Nanobody mutations against a bacterial DUF5615 domain-containing protein

Target, a bacterial DUF5615 domain-containing protein: MKFLADENVPLPSAVLLRHLGWNVRHIAEDCPSEKDSAVMKIARDEERILITFDRDYGELIFKRMLPSPAGIIYLRFEPYYPSEAGEIIAGLIETGKINFMGKFTVIRNDGHIRQRPLPV

Starting nanobody, numbered sequentially along the chain: QVQLQESGGGLVQAGGSLRLSCAASGRTFDIINMGWFRQAPGKEREFVAAIFLLRGFPNYADSVKGRFTISRDNAKNTVYLQMNSLKPEDTAVYYCAARRLDLFGYKTVYWGQGTQVTVSS

Folding the sequences together gives this model.
Amino acid sequence: MKFLADENVPLPSAVLLRHLGWNVRHIAEDCPSEKDSAVMKIARDEERILITFDRDYGELIFKRMLPSPAGIIYLRFEPYYPSEAGEIIAGLIETGKINFMGKFTVIRNDGHIRQRPLPV
Amino acid sequence: QVQLQESGGGLVQAGGSLRLSCAASGRTFDIINMGWFRQAPGKEREFVAAIFLLRGFPNYADSVKGRFTISRDNAKNTVYLQMNSLKPEDTAVYYCAARRLDLFGYKTVYWGQGTQVTVSS
């Protein structure tokens, strides 16, 4: 699995995921201030799962029908410290209970995790 | 369905040390991280330190880096906060917190009852 962390994802979460052995790009390191559509194109072209706190990606995928990346993880919570988003993602992968590929995944503040297939 | 029990608080002179403990019980298998927050009178609760239980990676607030050390004993479902070089500004109620994964709608963030730390000048 390969990931792309959006600019608003704290860099320590991307660093944590890299230390655990995943291929992770972070937009702020390469392409700071990119528009959501450009970020999504990078994720698509590189077959990456996009990690974001931005609600607008749901609209781009399901309402505006832009081409889907390998997956989307939409974080709808405020982490207590910068690496916590990375810890939660790593924990979900390590349990083996969920697959992010081909899915729009929402992780909510109340602990609910919901998945919806991405359009093909 | 996770219960957190803090211990180790008390009164200490500035420059002194204390060690806090937090034991988790109940449905502990899905706990991802545990940590410490503190709240001084009239202030919002603030992050102090946390540890990623899977790998033991610690995280610290800037105000405590180099003075506080978080550690874990996964066999006992317990985390420790070693607080050295304490300052009067560290005076607060210290709360243990745990985050667990949940796919079914159960509570994901759990708090202990708090333990008072008082640092006299």

All structures and changes in binding described here are computed predictions, and none is a measurement.

Design 1. Once p.Tyr106Arg is in the sequence, predicted affinity is much lower. The binder's Tyr106, in CDR3, only grazes target Asp110, and with arginine the model cannot place the binder reliably. A positive charge near an aspartate looks reasonable, and so light an original contact does not explain the drop. The starting sequence remains the current lead.

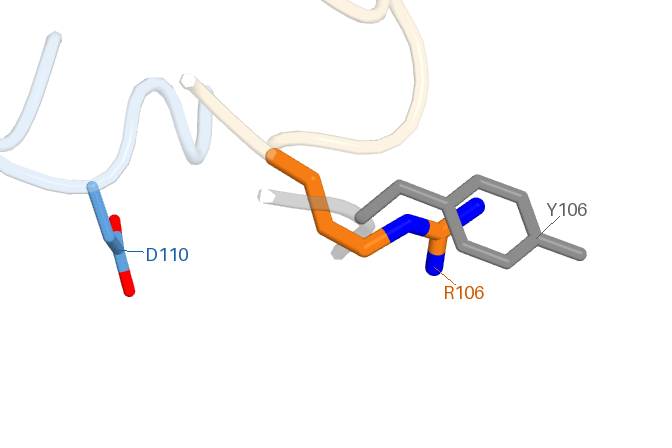
Binder mutation p.Tyr106Arg beside target Asp110, with the old side chain in gray, the new one in orange and target residues in blue. In every panel, a dashed line is a polar contact in that particular model; the discussion ignores those that don't recur across predictions.

Design 2. Were the binder to take on p.Thr108Val, the expected result would be essentially no change in binding. In CDR3, threonine rests against target Gly111, while the similarly shaped valine meets both Gly111 and Asp110. The hydroxyl group seems dispensable, but removing it brings no advantage, so Thr108 stays.

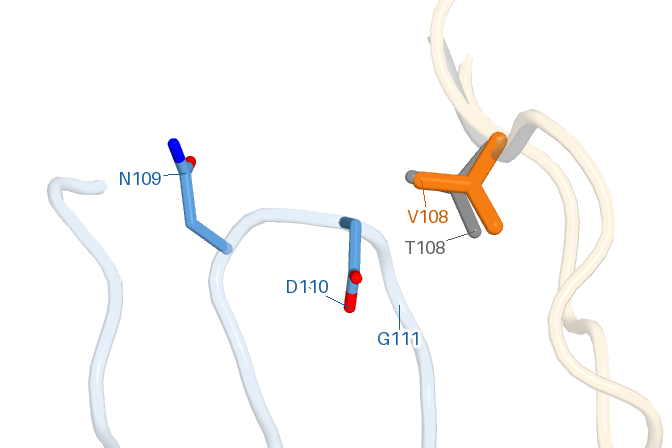
p.Thr108Val with target Asn109, Asp110 and Gly111.

Design 3. Within the binder, p.Phe52Leu greatly decreases predicted affinity for the target. Phe52, in CDR2, lies against Leu16 and Glu87, which belong to separate target helices. With leucine, the binder's position becomes uncertain. Leucine is also hydrophobic, so the site probably needs the ring's reach or flat face. The mutation is dropped.

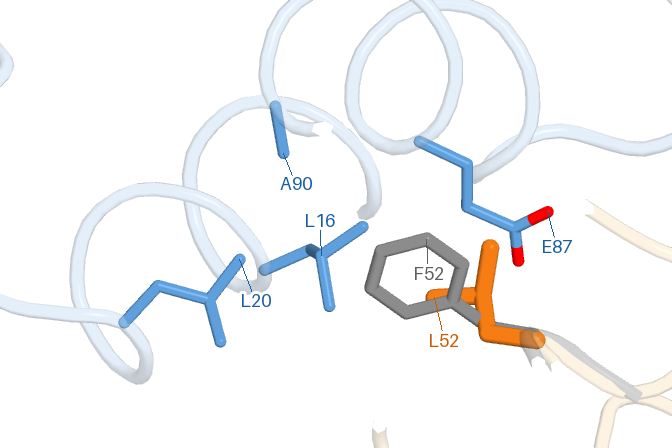
p.Phe52Leu laid onto the earlier design's pose, with target Leu16, Leu20, Glu87 and Ala90.

Design 4. For the p.Phe52Asn variant, the computed strength of binding shrinks sharply. No dependable complex emerges. Asparagine could in principle hydrogen bond to target Glu87, but it is short and polar, and likely a poor substitute for a ring against target Leu16. Phe52 is retained.

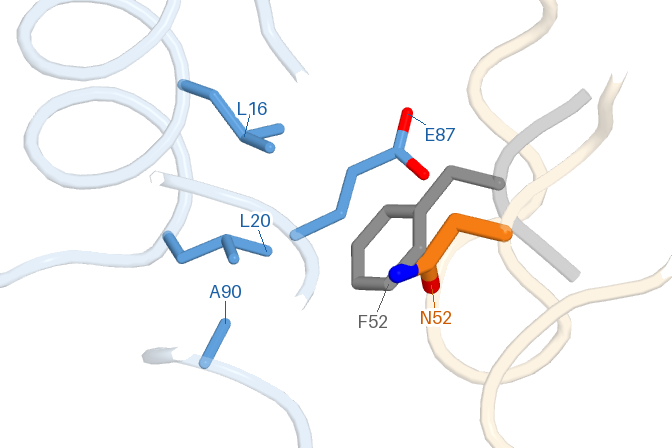
p.Phe52Asn with target Leu16, Leu20, Glu87 and Ala90.

Design 5. The predicted effect of p.Tyr106Ser on target binding is negligible. Serine brushes target Asp110 just as tyrosine does, suggesting that the ring contributes little. The earlier result with arginine therefore seems to reflect something arginine introduces, more than the absence of tyrosine. The current lead is unchanged.

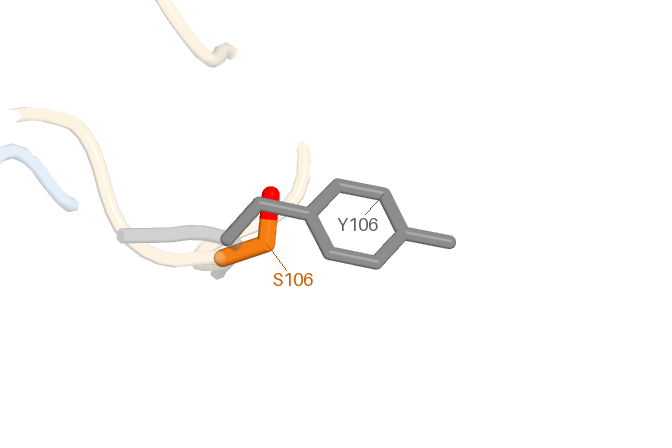
p.Tyr106Ser, with no target residue close enough to be drawn.

Design 6. The p.Leu101Thr variant is predicted to leave this binder far less able to bind the target. Leu101, in CDR3, covers Gly91 and Leu92 on a target helix, where glycine's lack of a side chain leaves room for a bulky neighbor. The threonine variant has no trustworthy placement, perhaps because a smaller, more polar residue cannot cover this nonpolar surface. It is set aside.

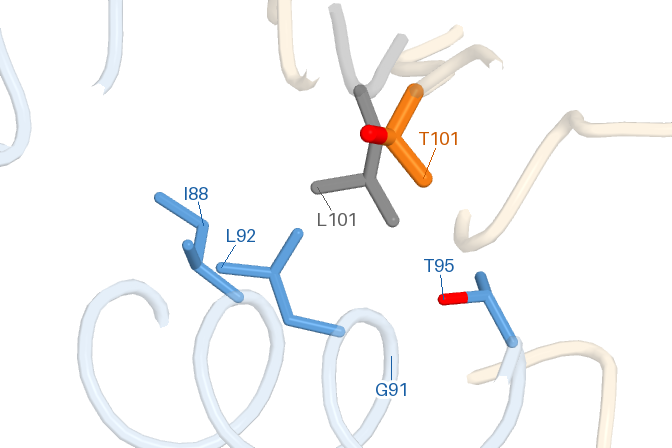
p.Leu101Thr with target Ile88, Gly91, Leu92 and Thr95.

Design 7. With p.Leu103Glu in the sequence, modelled affinity falls steeply. The CDR3 leucine nestles against target Lys97, Ile98 and Ile113, and with glutamate the model does not settle on a binding arrangement. Although glutamate might pair with the lysine, placing a charge against isoleucines probably costs more than that would repay. Leu103 stays.

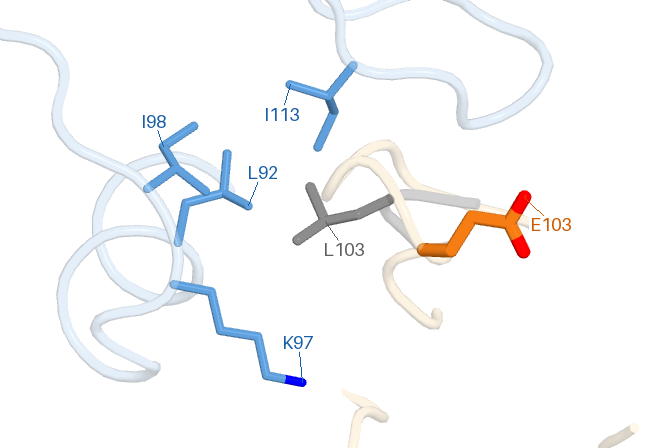
p.Leu103Glu laid onto the earlier design's pose, with target Leu92, Lys97, Ile98 and Ile113.

Design 8. Were the binder to take on p.Asn33Ile, the result would be a predicted improvement in binding. Asn33, in CDR1, hydrogen bonds to target Tyr81, Glu84 and Glu87. Isoleucine gives up those bonds and only skims Tyr81, Glu87 and Ile88, while the binder's framework Phe47 gains contact with target Tyr80. Buried polar groups must shed water, so the hydrogen bonds may be worth less than they appear. This design becomes the current lead.

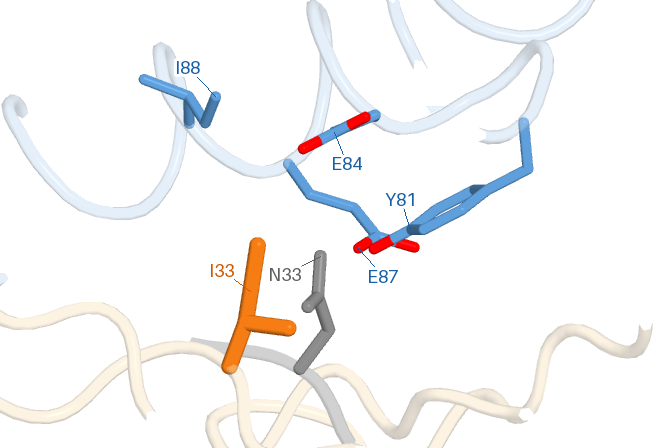
p.Asn33Ile with target Tyr81, Glu84, Glu87 and Ile88.

Design 9. Within the binder, p.Leu101Phe increases computed affinity for the target. In the current lead, leucine meets target Gly91, Leu92 and Thr95, whereas phenylalanine keeps Leu92 and reaches Ile113 on a strand. Binder Ile32 also comes against target Leu92, though binder Arg55 loses its salt bridge to target Glu94. Taken with the threonine result, this suggests a site that rewards hydrophobic bulk. The mutation joins p.Asn33Ile in the current lead.

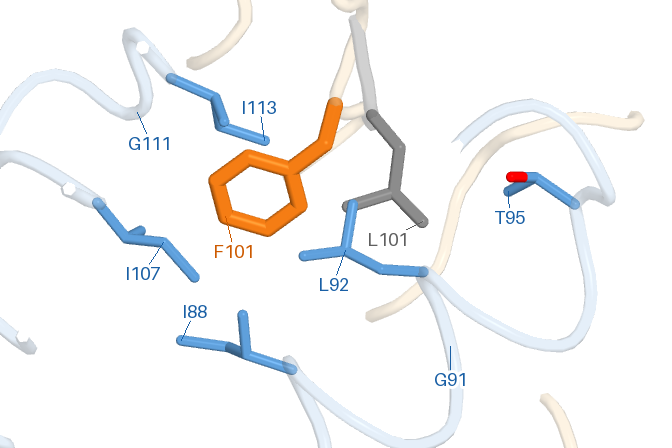
p.Leu101Phe with target residues including Ile88, Gly91, Leu92, Thr95 and Ile113.

Design 10. For the p.Gly105Tyr variant, the predicted strength of binding holds about level. The CDR3 glycine lightly touches target His112, but tyrosine finds no lasting partner. Elsewhere, binder Ile33 settles against target Glu87, and binder Thr108 loses a hydrogen bond to the backbone of target Asp110. The added ring appears to go unused, and Gly105 stays.

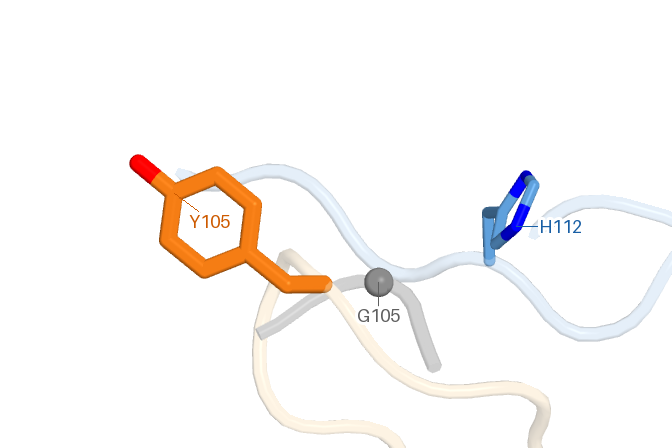
p.Gly105Tyr with target His112.

Design 11. The predicted effect of p.Lys107Leu on target binding is favorable. Lys107, in CDR3, has no consistent contact, while leucine sits against target Ile88 and Gly111 and forms a backbone-to-backbone hydrogen bond with Gly111. Binder Gly105 gains the same kind of bond with target Ile113. Binder Thr108 loses its contact with Gly111 and its hydrogen bonds to the Asp110 and Gly111 backbones. The leucine plausibly anchors CDR3 so that it pairs with the target strand. The current lead now carries this mutation too.

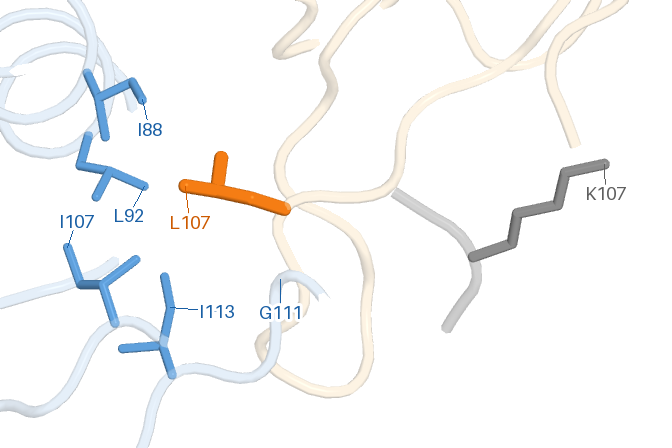
p.Lys107Leu, with the old binder laid onto the new pose, beside target Ile88, Leu92, Ile107, Gly111 and Ile113.

Design 12. The p.Ile33Phe variant is expected to leave this binder much less able to bind the target. Isoleucine makes glancing contact with target Tyr81, Glu84, Glu87 and Ile88. Phenylalanine holds none of these steadily, and binder Phe52 comes away from target Leu20. Since isoleucine outperforms asparagine as well, the site seems to prefer a nonpolar residue of limited size. Ile33 is kept.

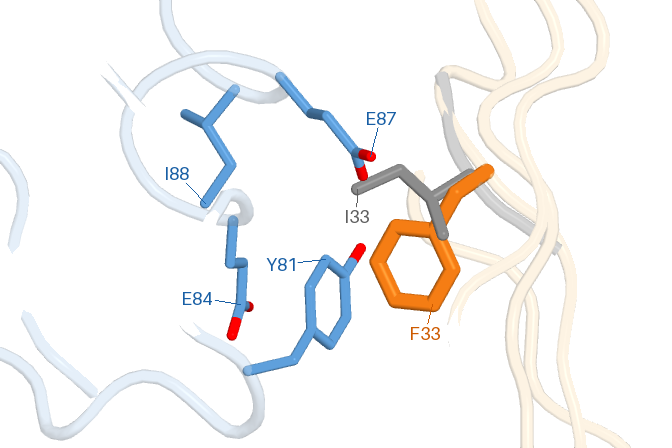
p.Ile33Phe with target Tyr81, Glu84, Glu87 and Ile88.

Design 13. Once p.Leu54Thr is in the sequence, predicted affinity is about the same. The CDR2 leucine leans on target Glu94, and threonine hydrogen bonds to it instead. Binder Arg55 regains its salt bridge with Glu94, and binder Phe52 trades target Leu20 for Ala90 and Gly91. These gains and losses may cancel, and the current lead stands.

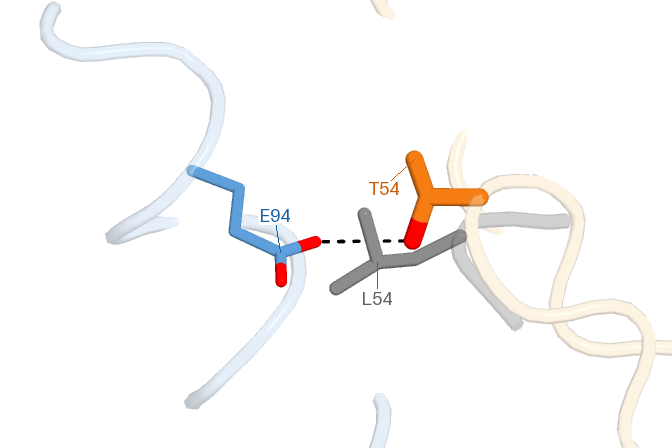
p.Leu54Thr with target Glu94.

Design 14. Were the binder to take on p.Leu54Arg, computed binding would hardly change. Arginine preserves leucine's contact with target Glu94 and adds a salt bridge. Binder Arg55 also pairs with Glu94, while binder Phe52 again loses target Leu20. With nonpolar, polar and charged residues faring alike, position 54 may be exposed enough that water competes with any new bond. Leu54 remains.

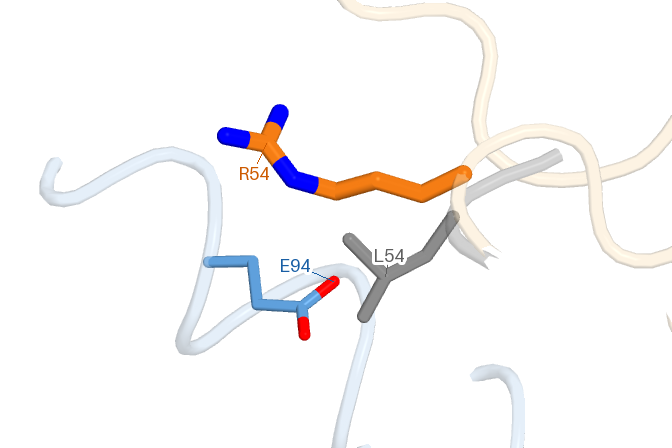
p.Leu54Arg with target Glu94.

Design 15. Within the current lead, p.Tyr106Ser does not appreciably alter predicted affinity for the target. Tyrosine now lies against target His112, whereas serine only brushes Gly111, His112 and Ile113. Even with this closer contact, the ring appears to add little, as in the starting sequence. The mutation is not carried forward.

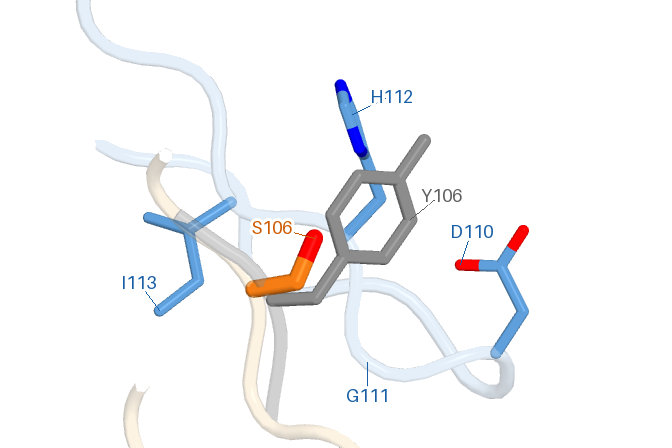
p.Tyr106Ser with target Asp110, Gly111, His112 and Ile113.

Design 16. For the p.Phe52Trp variant, the modelled strength of binding shrinks greatly. Phenylalanine here meets target Leu20 and Glu87, and tryptophan keeps both while adding Leu16 and Ala90. These wider contacts do not explain the loss. Because leucine and asparagine also fare poorly, the site may be closely matched to phenylalanine's size and shape. Phe52 stays.

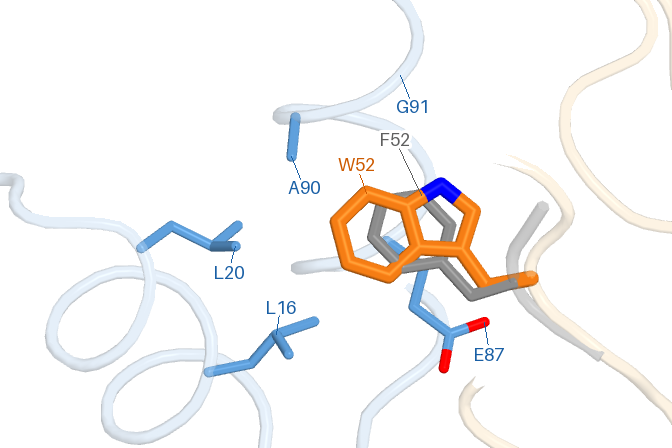
p.Phe52Trp with target Leu16, Leu20, Glu87, Ala90 and Gly91.

The best overall is design 11, carrying p.Asn33Ile/p.Leu101Phe/p.Lys107Leu. It is predicted to bind far better than the starting nanobody, and its interface is modelled with confidence.

Final sequence: QVQLQESGGGLVQAGGSLRLSCAASGRTFDIIIMGWFRQAPGKEREFVAAIFLLRGFPNYADSVKGRFTISRDNAKNTVYLQMNSLKPEDTAVYYCAARRFDLFGYLTVYWGQGTQVTVSS

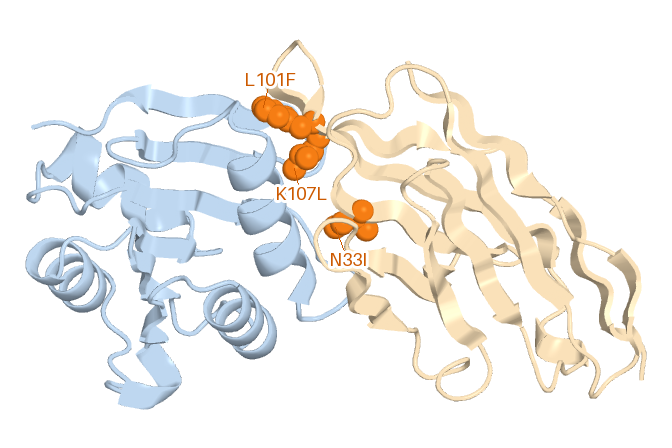
The whole final complex, with the target in pale blue, the binder in pale orange and side chains that differ from the start as orange spheres.

Against this target, the predictions favor well-fitted hydrophobic side chains. Binder position 101 suits phenylalanine, which in the final model spans target Leu92, Thr95, Lys97, Ile98 and Ile113. Position 107 suits leucine against target Ile88 and Gly111, accompanied by backbone pairing between CDR3 and the target strand. Position 52 favors phenylalanine against target Leu20 and Glu87, and position 33 favors the moderately sized isoleucine.

Other modelled contacts surround these, though no mutation tests them directly. Binder Phe37, Phe47 and Ala50 cover target Tyr80 and Tyr81, binder Ile32 meets target Gly91 and Leu92, and binder Phe57 meets target Leu16 and His19. Binder Asn59 hydrogen bonds to target Ser83 and Glu87, while binder Arg99 and Asp30 form salt bridges with target Glu84 and Lys97, respectively.

The predictions are indifferent to the mutations tried at binder positions 54, 105 and 108, and to serine at 106. They disfavor leucine, asparagine or tryptophan at 52, phenylalanine at 33, threonine at 101 and, in the starting sequence, glutamate at 103 and arginine at 106. Overall, they favor covering the target's nonpolar surface with side chains of matching size over adding side-chain hydrogen bonds or charges.